The target is the DUF1292 domain-containing protein from Bacillaceae.

Target sequence: MEKVKVGEIFTLIGEDDQEQDIEVLATLTLEGNDYAAVAFADDVREQSQEDMDIFFLKVDSEGDLTGIDDDNEFAKVSTAFSENMG

Starting minibinder sequence: SVSARYDVSIDLFRYNGLVFVFITVKPKDPAVDLRKYRLRLDVVDENGRLLRRVERPFRYLPKLGEGEEFLASKNIPPGDIEAFVEVLN

Computed backbone of the complex, before any changes:
């Protein structure tokens, strides 16, 4: 059951308790885990912002987005996105 | 592109009206610390016209010995495009 959908907006709590909205641009299942490629929602909507940073996040058991801290896992995920989106 | 000092992988693709560029850089010399360097990305059209230039530090992955960058660009005209990467001091 997909817990995260393309176009969905999540609020992340960053350092110093600042909130940042992110938008899901793509999703992927890899080795039984769900992942999302996301960008800051303001960047997606802002007309003058031509380049957006892409982040890869992992869907936890509660359906929330969390970081991918393992470098090998991160590399597998980023490669899988390029192979499946292109 | 391939350089004398770096192994460079570039994935460039169109998805949902955006142009995605996924870049991995691995120094051939393992003593090189990419945290001291920056990446320059150029996206060009089929005639070599510069469409977009981005300069940024890498996300460096010490365990893998690699630098990475993941971007999506808006408003890149339709047509064939190519990406080039340089590592800057």
């Amino acid at each position: 059951m997909e817990k995260v959908k393309v176009g969905e907006i999540f609020t992340l709590i960053g350092e110093d308790d600042q909130e940042q909205d992110i938008e899901v641009l793509a999703t992927l299942t890899l080795e039984g885990n769900d992942y999302a490629a996301v960008a800051f929602a303001d960047d997606v909507r802002e007309q003058s912002q031509e380049d957006m940073d892409i982040f890869f996040l992992k869907v936890d058991s509660e359906g929330d987005l969390t970081g991918i801290d393992d470098d090998n896992e991160f590399a597998k995920v980023s490669t899988a996105f390029s192979e499946n989106m292109g | 592109s391939v350089s004398a000092r770096y192994d460079v992988s570039i994935d460039l693709f169109r998805y949902n009206g955006l142009v995605f560029v996924f870049i991995t850089v691995k120094p051939k010399d393992p003593a090189v610390d990419l945290r001291k360097y920056r990446l320059r990305l150029d996206v060009v059209d089929e005639n070599g016209r510069l469409l977009r230039r981005v300069e940024r530090p890498f996300r460096y992955l010490p365990k893998l010995g690699e630098g990475e960058e993941f971007l999506a660009s808006k408003n890149i005209p339709p047509g064939d495009i190519e990406a080039f990467v340089e590592v800057l001091n």

All structures and binding effects described here are computed predictions; none has been measured.

## Step 1: R59H and S73L

With R59H and S73L, interaction with the target is predicted to be favoured, and this variant becomes the current lead. On the binder's sixth strand, L73 rests against target D51, where serine made a hydrogen bond. H59, on the fifth strand, only grazes target D53, and the salt bridge to target D51 passes from binder R52 to R56. Neither replacement can be credited alone.

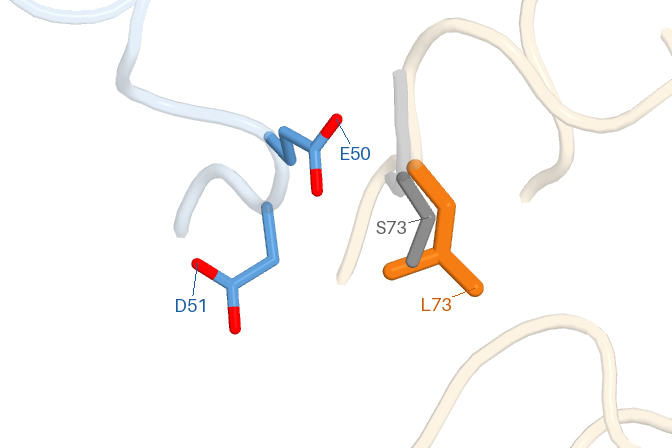
S73L beside target E50 and D51, with the old side chain gray, the new one orange and target residues blue. These views use one predicted model apiece and draw its polar contacts as dashes; a bond that most other predictions lack is treated as absent in the text.

## Step 2: F13W, Y15D and E69Y

The predicted effect of F13W, Y15D and E69Y is strongly unfavourable for binding. On the binder's first strand, W13 reaches target F81, but D15 loses target A26, and nearby binder F22 lets go of target F56 and F81. E69Y removes a negative charge near target D53. Disturbed hydrophobic packing may outweigh that relief.

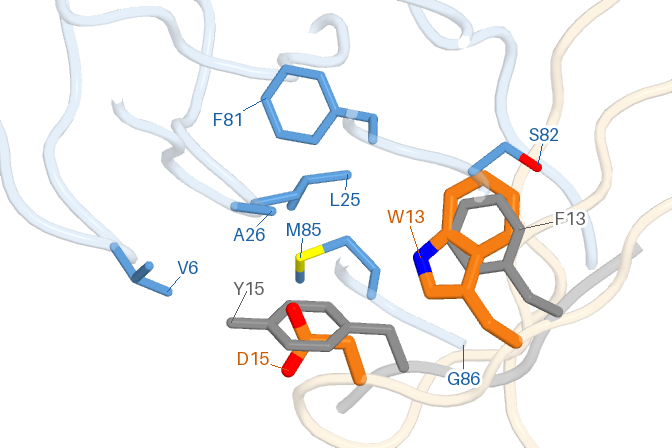
F13W and Y15D with target A26, F81, S82, M85 and G86.

## Step 3: E68F, A72S and N75R

I'd call E68F, A72S and N75R together a heavy loser for predicted binding. Binder F68 settles against target F74, S72 keeps the backbone hydrogen bond to target M52 and adds side-chain contact, and binder R75 stays peripheral. These contacts do not explain the drop.

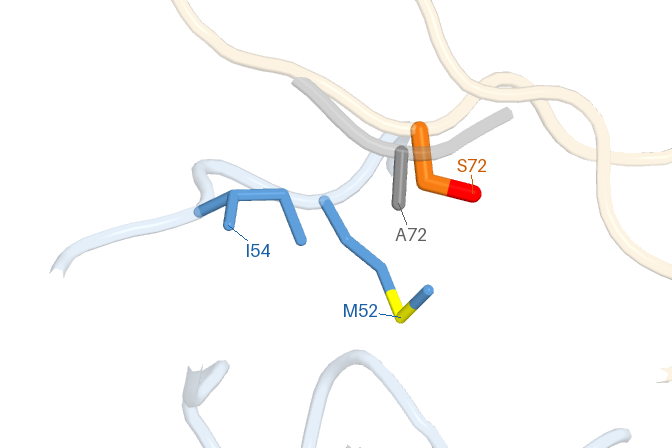
A72S beside target M52 and I54.

## Step 4: L18F

After L18F, the modelled interface is plausibly about as stable as before. This second-strand position keeps its contact with target M52, and the larger ring also reaches target L25. Extra contact need not bring a gain, and the current lead retains leucine.

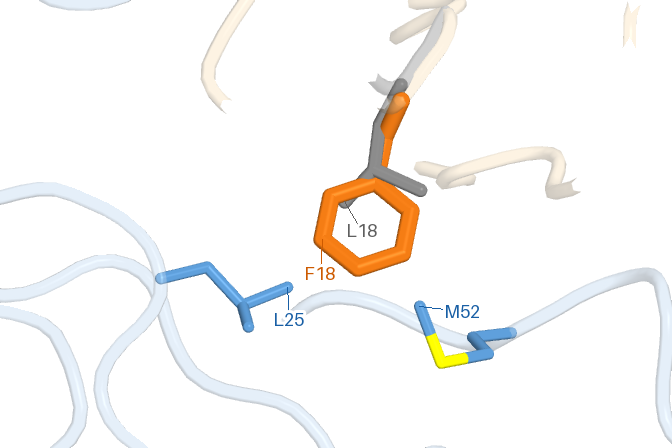
L18F with target L25 and M52.

## Step 5: L71F

Under the L71F variant, interaction with the target is expected to be strongly disfavoured. Either side chain only skims the target strand around D53. Further along, binder K74 loses its hold on target Q49, including a hydrogen bond, so the bulkier ring may act indirectly by unsettling the binder's neighbouring loop.

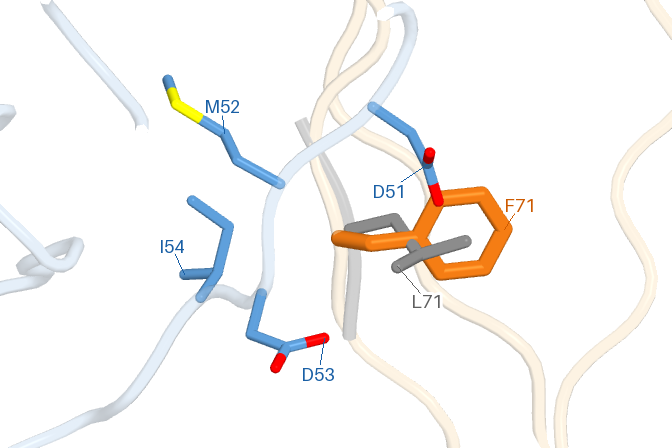
L71F alongside target D51, M52, D53 and I54.

## Step 6: F13Y and F70P

For F13Y with F70P, the computed effect on binding is very unfavourable. Binder Y13 gains a hydrogen bond to the backbone of target S82 but loses target G86. Binder P70 keeps a backbone link to target I54 while giving up target F74 and S78. Proline lacks an amide hydrogen and fits strands poorly, which may matter here, though the two effects cannot be separated.

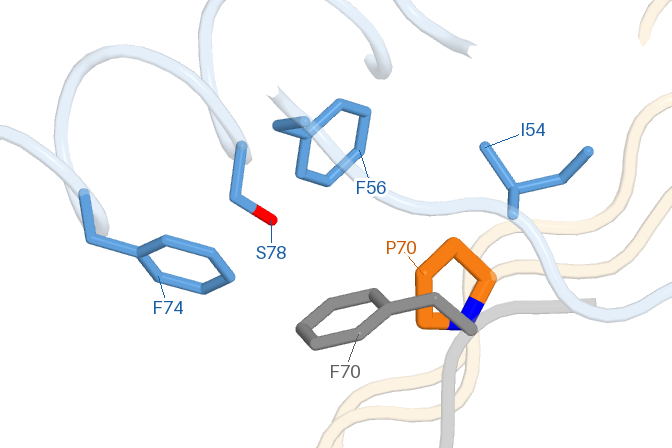
F70P with target I54, F56, F74 and S78.

## Step 7: F13L and K74V

F13L with K74V is a predicted loser by a wide margin. In the current lead, the binder's loop residue K74 hydrogen-bonds to the backbone of target D43, V44, E46 and Q49, and lies against target M52. Valine has neither the reach nor the amino group for this, and makes no lasting contact. The binder shifts, with its L13 now meeting target L12 and F40. Losing the lysine is a likely contributor.

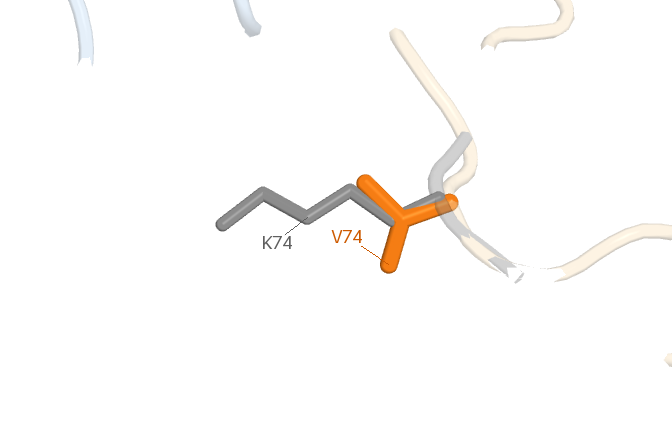
K74V, with the old binder laid onto the new pose and no target residue close enough to draw.

## Step 8: R14I and F70W

Following R14I and F70W, the modelled interface is plausibly much less stable. Binder I14 loses only arginine's faint contact with target M85 and G86, while binder W70 keeps the same partners as phenylalanine. The contacts leave this result unexplained.

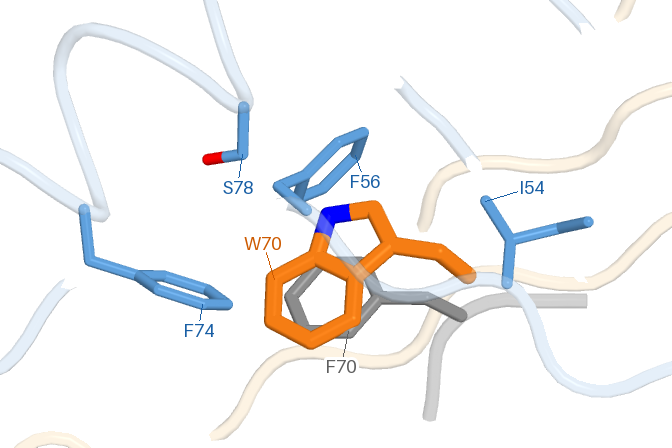
F70W with target I54, F56, F74 and S78.

## Step 9: Y15R

With Y15R, interaction with the target is predicted to be disfavoured. Tyrosine lies against target A26 and M85, whereas arginine keeps only M85, and binder F13 slips off target S82. This nonpolar patch probably suits an aromatic ring better than a flexible, charged chain.

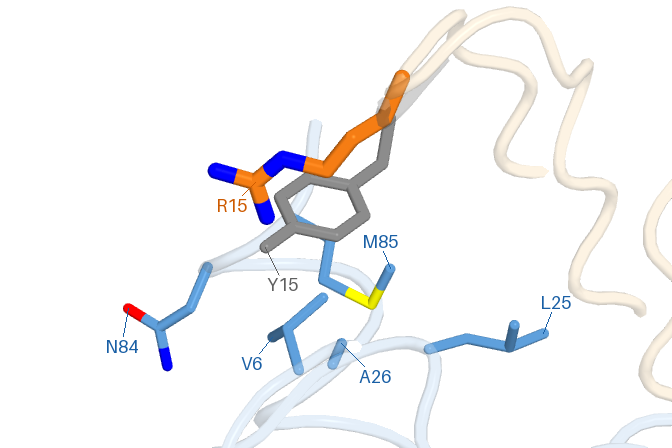
Y15R near target L25, A26 and M85.

## Step 10: Y15V, L18R and E68A

The expected effect of Y15V, L18R and E68A is unfavourable for binding. The shorter binder V15 touches target M85 but misses A26. Binder R18 still meets target M52, now bringing a charge to a hydrophobic partner, and A68 gives up a marginal contact with target F74. Poorer nonpolar packing is a reasonable guess, without one identifiable culprit.

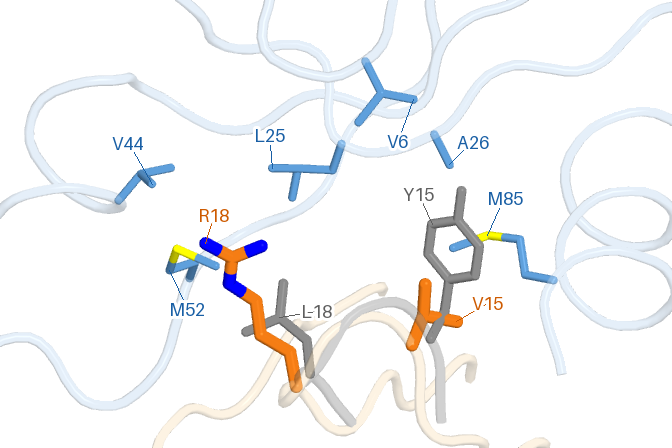
Y15V and L18R with target L25, A26, M52 and M85.

## Step 11: F20W

I'd call F20W a winner for predicted binding, and it joins the current lead. From the binder's second strand, phenylalanine contacts target L25 and I54; tryptophan keeps both and extends to target A37 and M85. The larger ring seems to fill this hydrophobic hollow more completely, even though binder Y15 loses target A26. The salt bridge to target D51 also returns from binder R56 to R52.

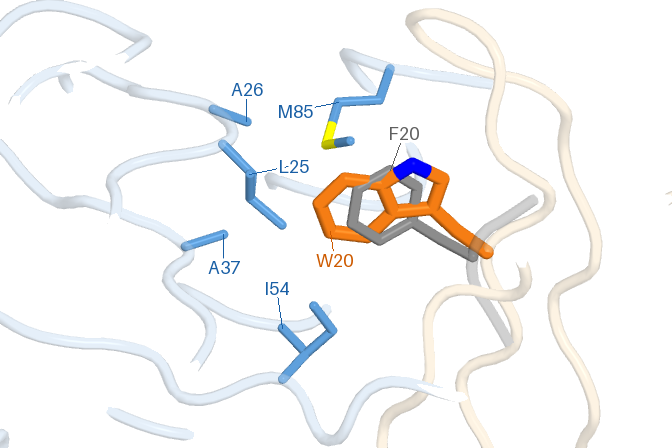
F20W among target L25, A26, A37, I54 and M85.

## Step 12: E68A and F70N

After E68A and F70N, the computed interface is plausibly about as stable as before, so the current lead stands. Binder A68 makes no lasting contact. Binder N70 loses target F74 and S78 but retains target F56 and the backbone hydrogen bond to I54. Strand pairing may therefore matter more here than the ring, unless E68A masks a cost.

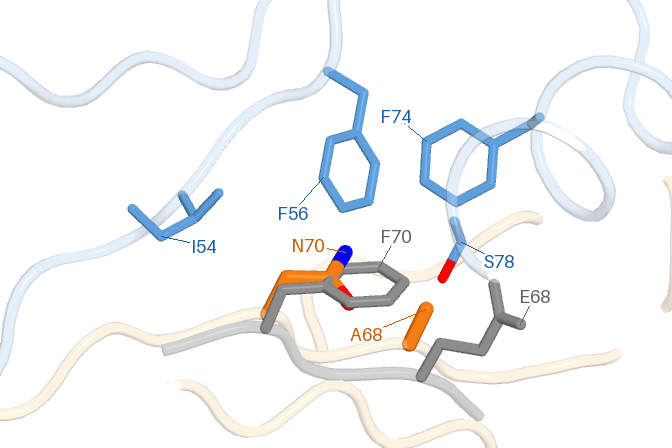
F70N and E68A with target I54, F56, F74 and S78.

## Step 13: L73K

Under the L73K variant, interaction with the target is predicted to be heavily disfavoured. Lysine trades leucine's packing against target D51 for a salt bridge, but the binder shifts. Its R56 loses a hydrogen bond to the backbone of target D51, and its K74 no longer nestles against target V44. In this setting, the new charge pair apparently fails to repay the disruption.

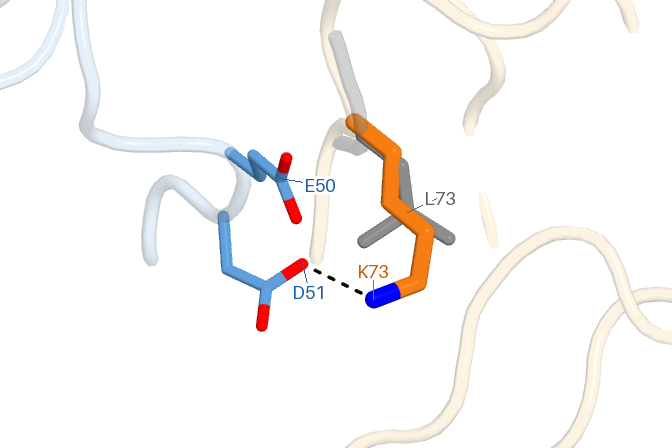
L73K beside target E50 and D51.

## Step 14: E68A, E69V and L73K

Taken together, E68A, E69V and L73K have a favourable predicted effect on binding, and all three enter the current lead. Binder K73 again forms a salt bridge with target D51. Neither A68 nor V69 steadily touches the target, but removing binder E69 takes a like charge away from target D53, against which binder R56 now rests. Binder H59 and L61 also gain contact with target F74 and D71, respectively.

Since L73K alone fares badly, one or both glutamate replacements make the difference, perhaps by easing repulsion from this acidic surface.

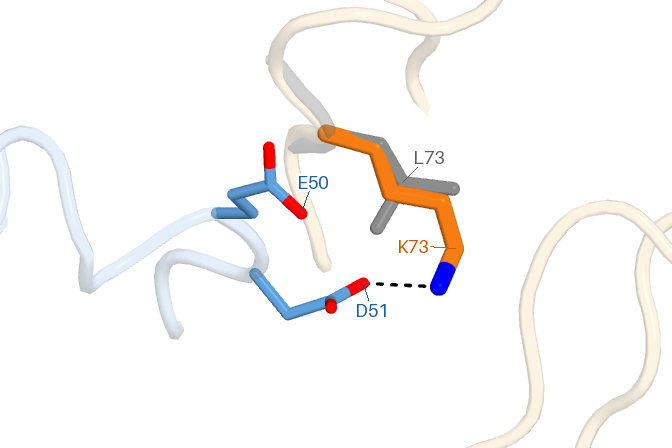
L73K with target E50 and D51.

## Step 15: Y15V, F22V and F70A

I'd call Y15V, F22V and F70A a severe loser for predicted binding. In the current lead, binder Y15 meets target M85, while binder F22 and F70 cover target F56 and the helix bearing S78. Shrinking all three rings probably removes too much hydrophobic surface, but the variant cannot be placed reliably, so its contacts are unknown.

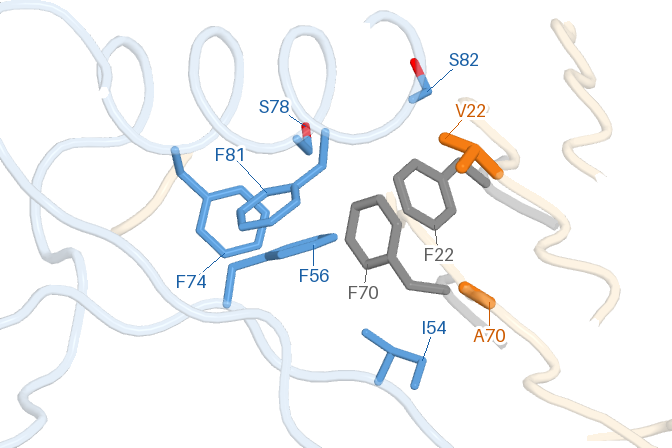
F70A and F22V laid onto the earlier design's pose, near target I54, F56, F74, S78, F81 and S82.

## Step 16: K74N

With K74N, the modelled interface is plausibly far less stable. Asparagine keeps none of lysine's hydrogen bonds to the target backbone between D43 and E50, and the binder sits in a different orientation. This single replacement suggests that polarity is not enough: the site seems to need a long chain delivering a positive charge to backbone carbonyls.

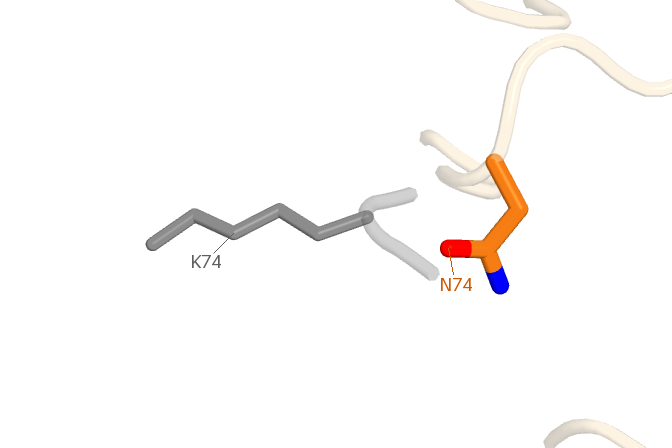
K74N, with the old binder laid onto the new pose and no target residue near enough to show.

## Step 17: F22N, P62K and K63R

Under F22N, P62K and K63R, interaction with the target is expected to be disfavoured. Binder N22 hydrogen-bonds to target S78 and S82 but abandons target F56 and F81. In the binder's loop, K62 gains a backbone hydrogen bond to target D71, and R63 preserves lysine's contacts there. The added polar bonds probably cannot make up for lost aromatic packing, although F22N is not tested alone.

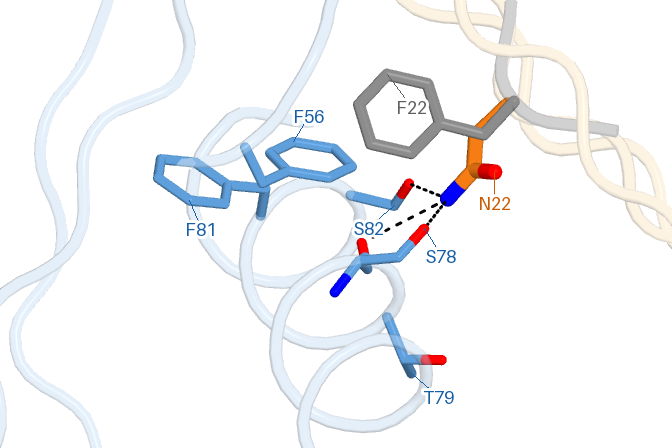
F22N with target F56, S78, F81 and S82.

## The resulting design

The best design overall comes from step 14 and is predicted to bind far better than the start, from which it differs by F20W, R59H, E68A, E69V and S73K.

Final sequence: SVSARYDVSIDLFRYNGLVWVFITVKPKDPAVDLRKYRLRLDVVDENGRLLRRVERPFHYLPKLGEGAVFLAKKNIPPGDIEAFVEVLN

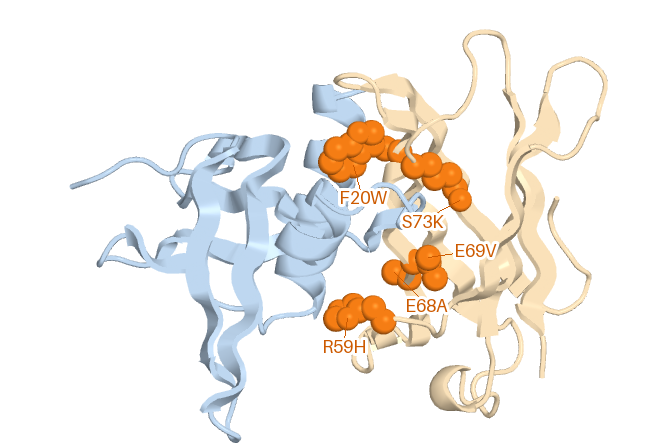
The whole final complex, with the target pale blue, the binder pale orange and side chains that differ from the start as orange spheres.

## What this target wants

The predictions favour a binder that lays an aromatic sheet face over target L25, I54, F56, F81 and M85. Tryptophan at binder position 20 has direct support, as does tyrosine over arginine at 15. Binder F13 and F22 complete the face, though they are changed only in combinations, and position 18 accepts leucine or phenylalanine.

Along the sheet's edge, the favoured designs pair the backbone of binder positions 70 and 72 with target I54 and M52, and anchor binder K74 against the target backbone from D43 to E50. Binder R52 and R56 meet the acidic target E50, D51 and D53. Lysine at binder position 73 is favoured only in the variant that also has uncharged residues at 68 and 69.

The predictions argue against shortening binder K74, placing phenylalanine at 71, putting a charge at 15 or stripping several aromatic rings at once. Proline and tryptophan at binder position 70 also deserve caution, although each is tried only alongside another replacement.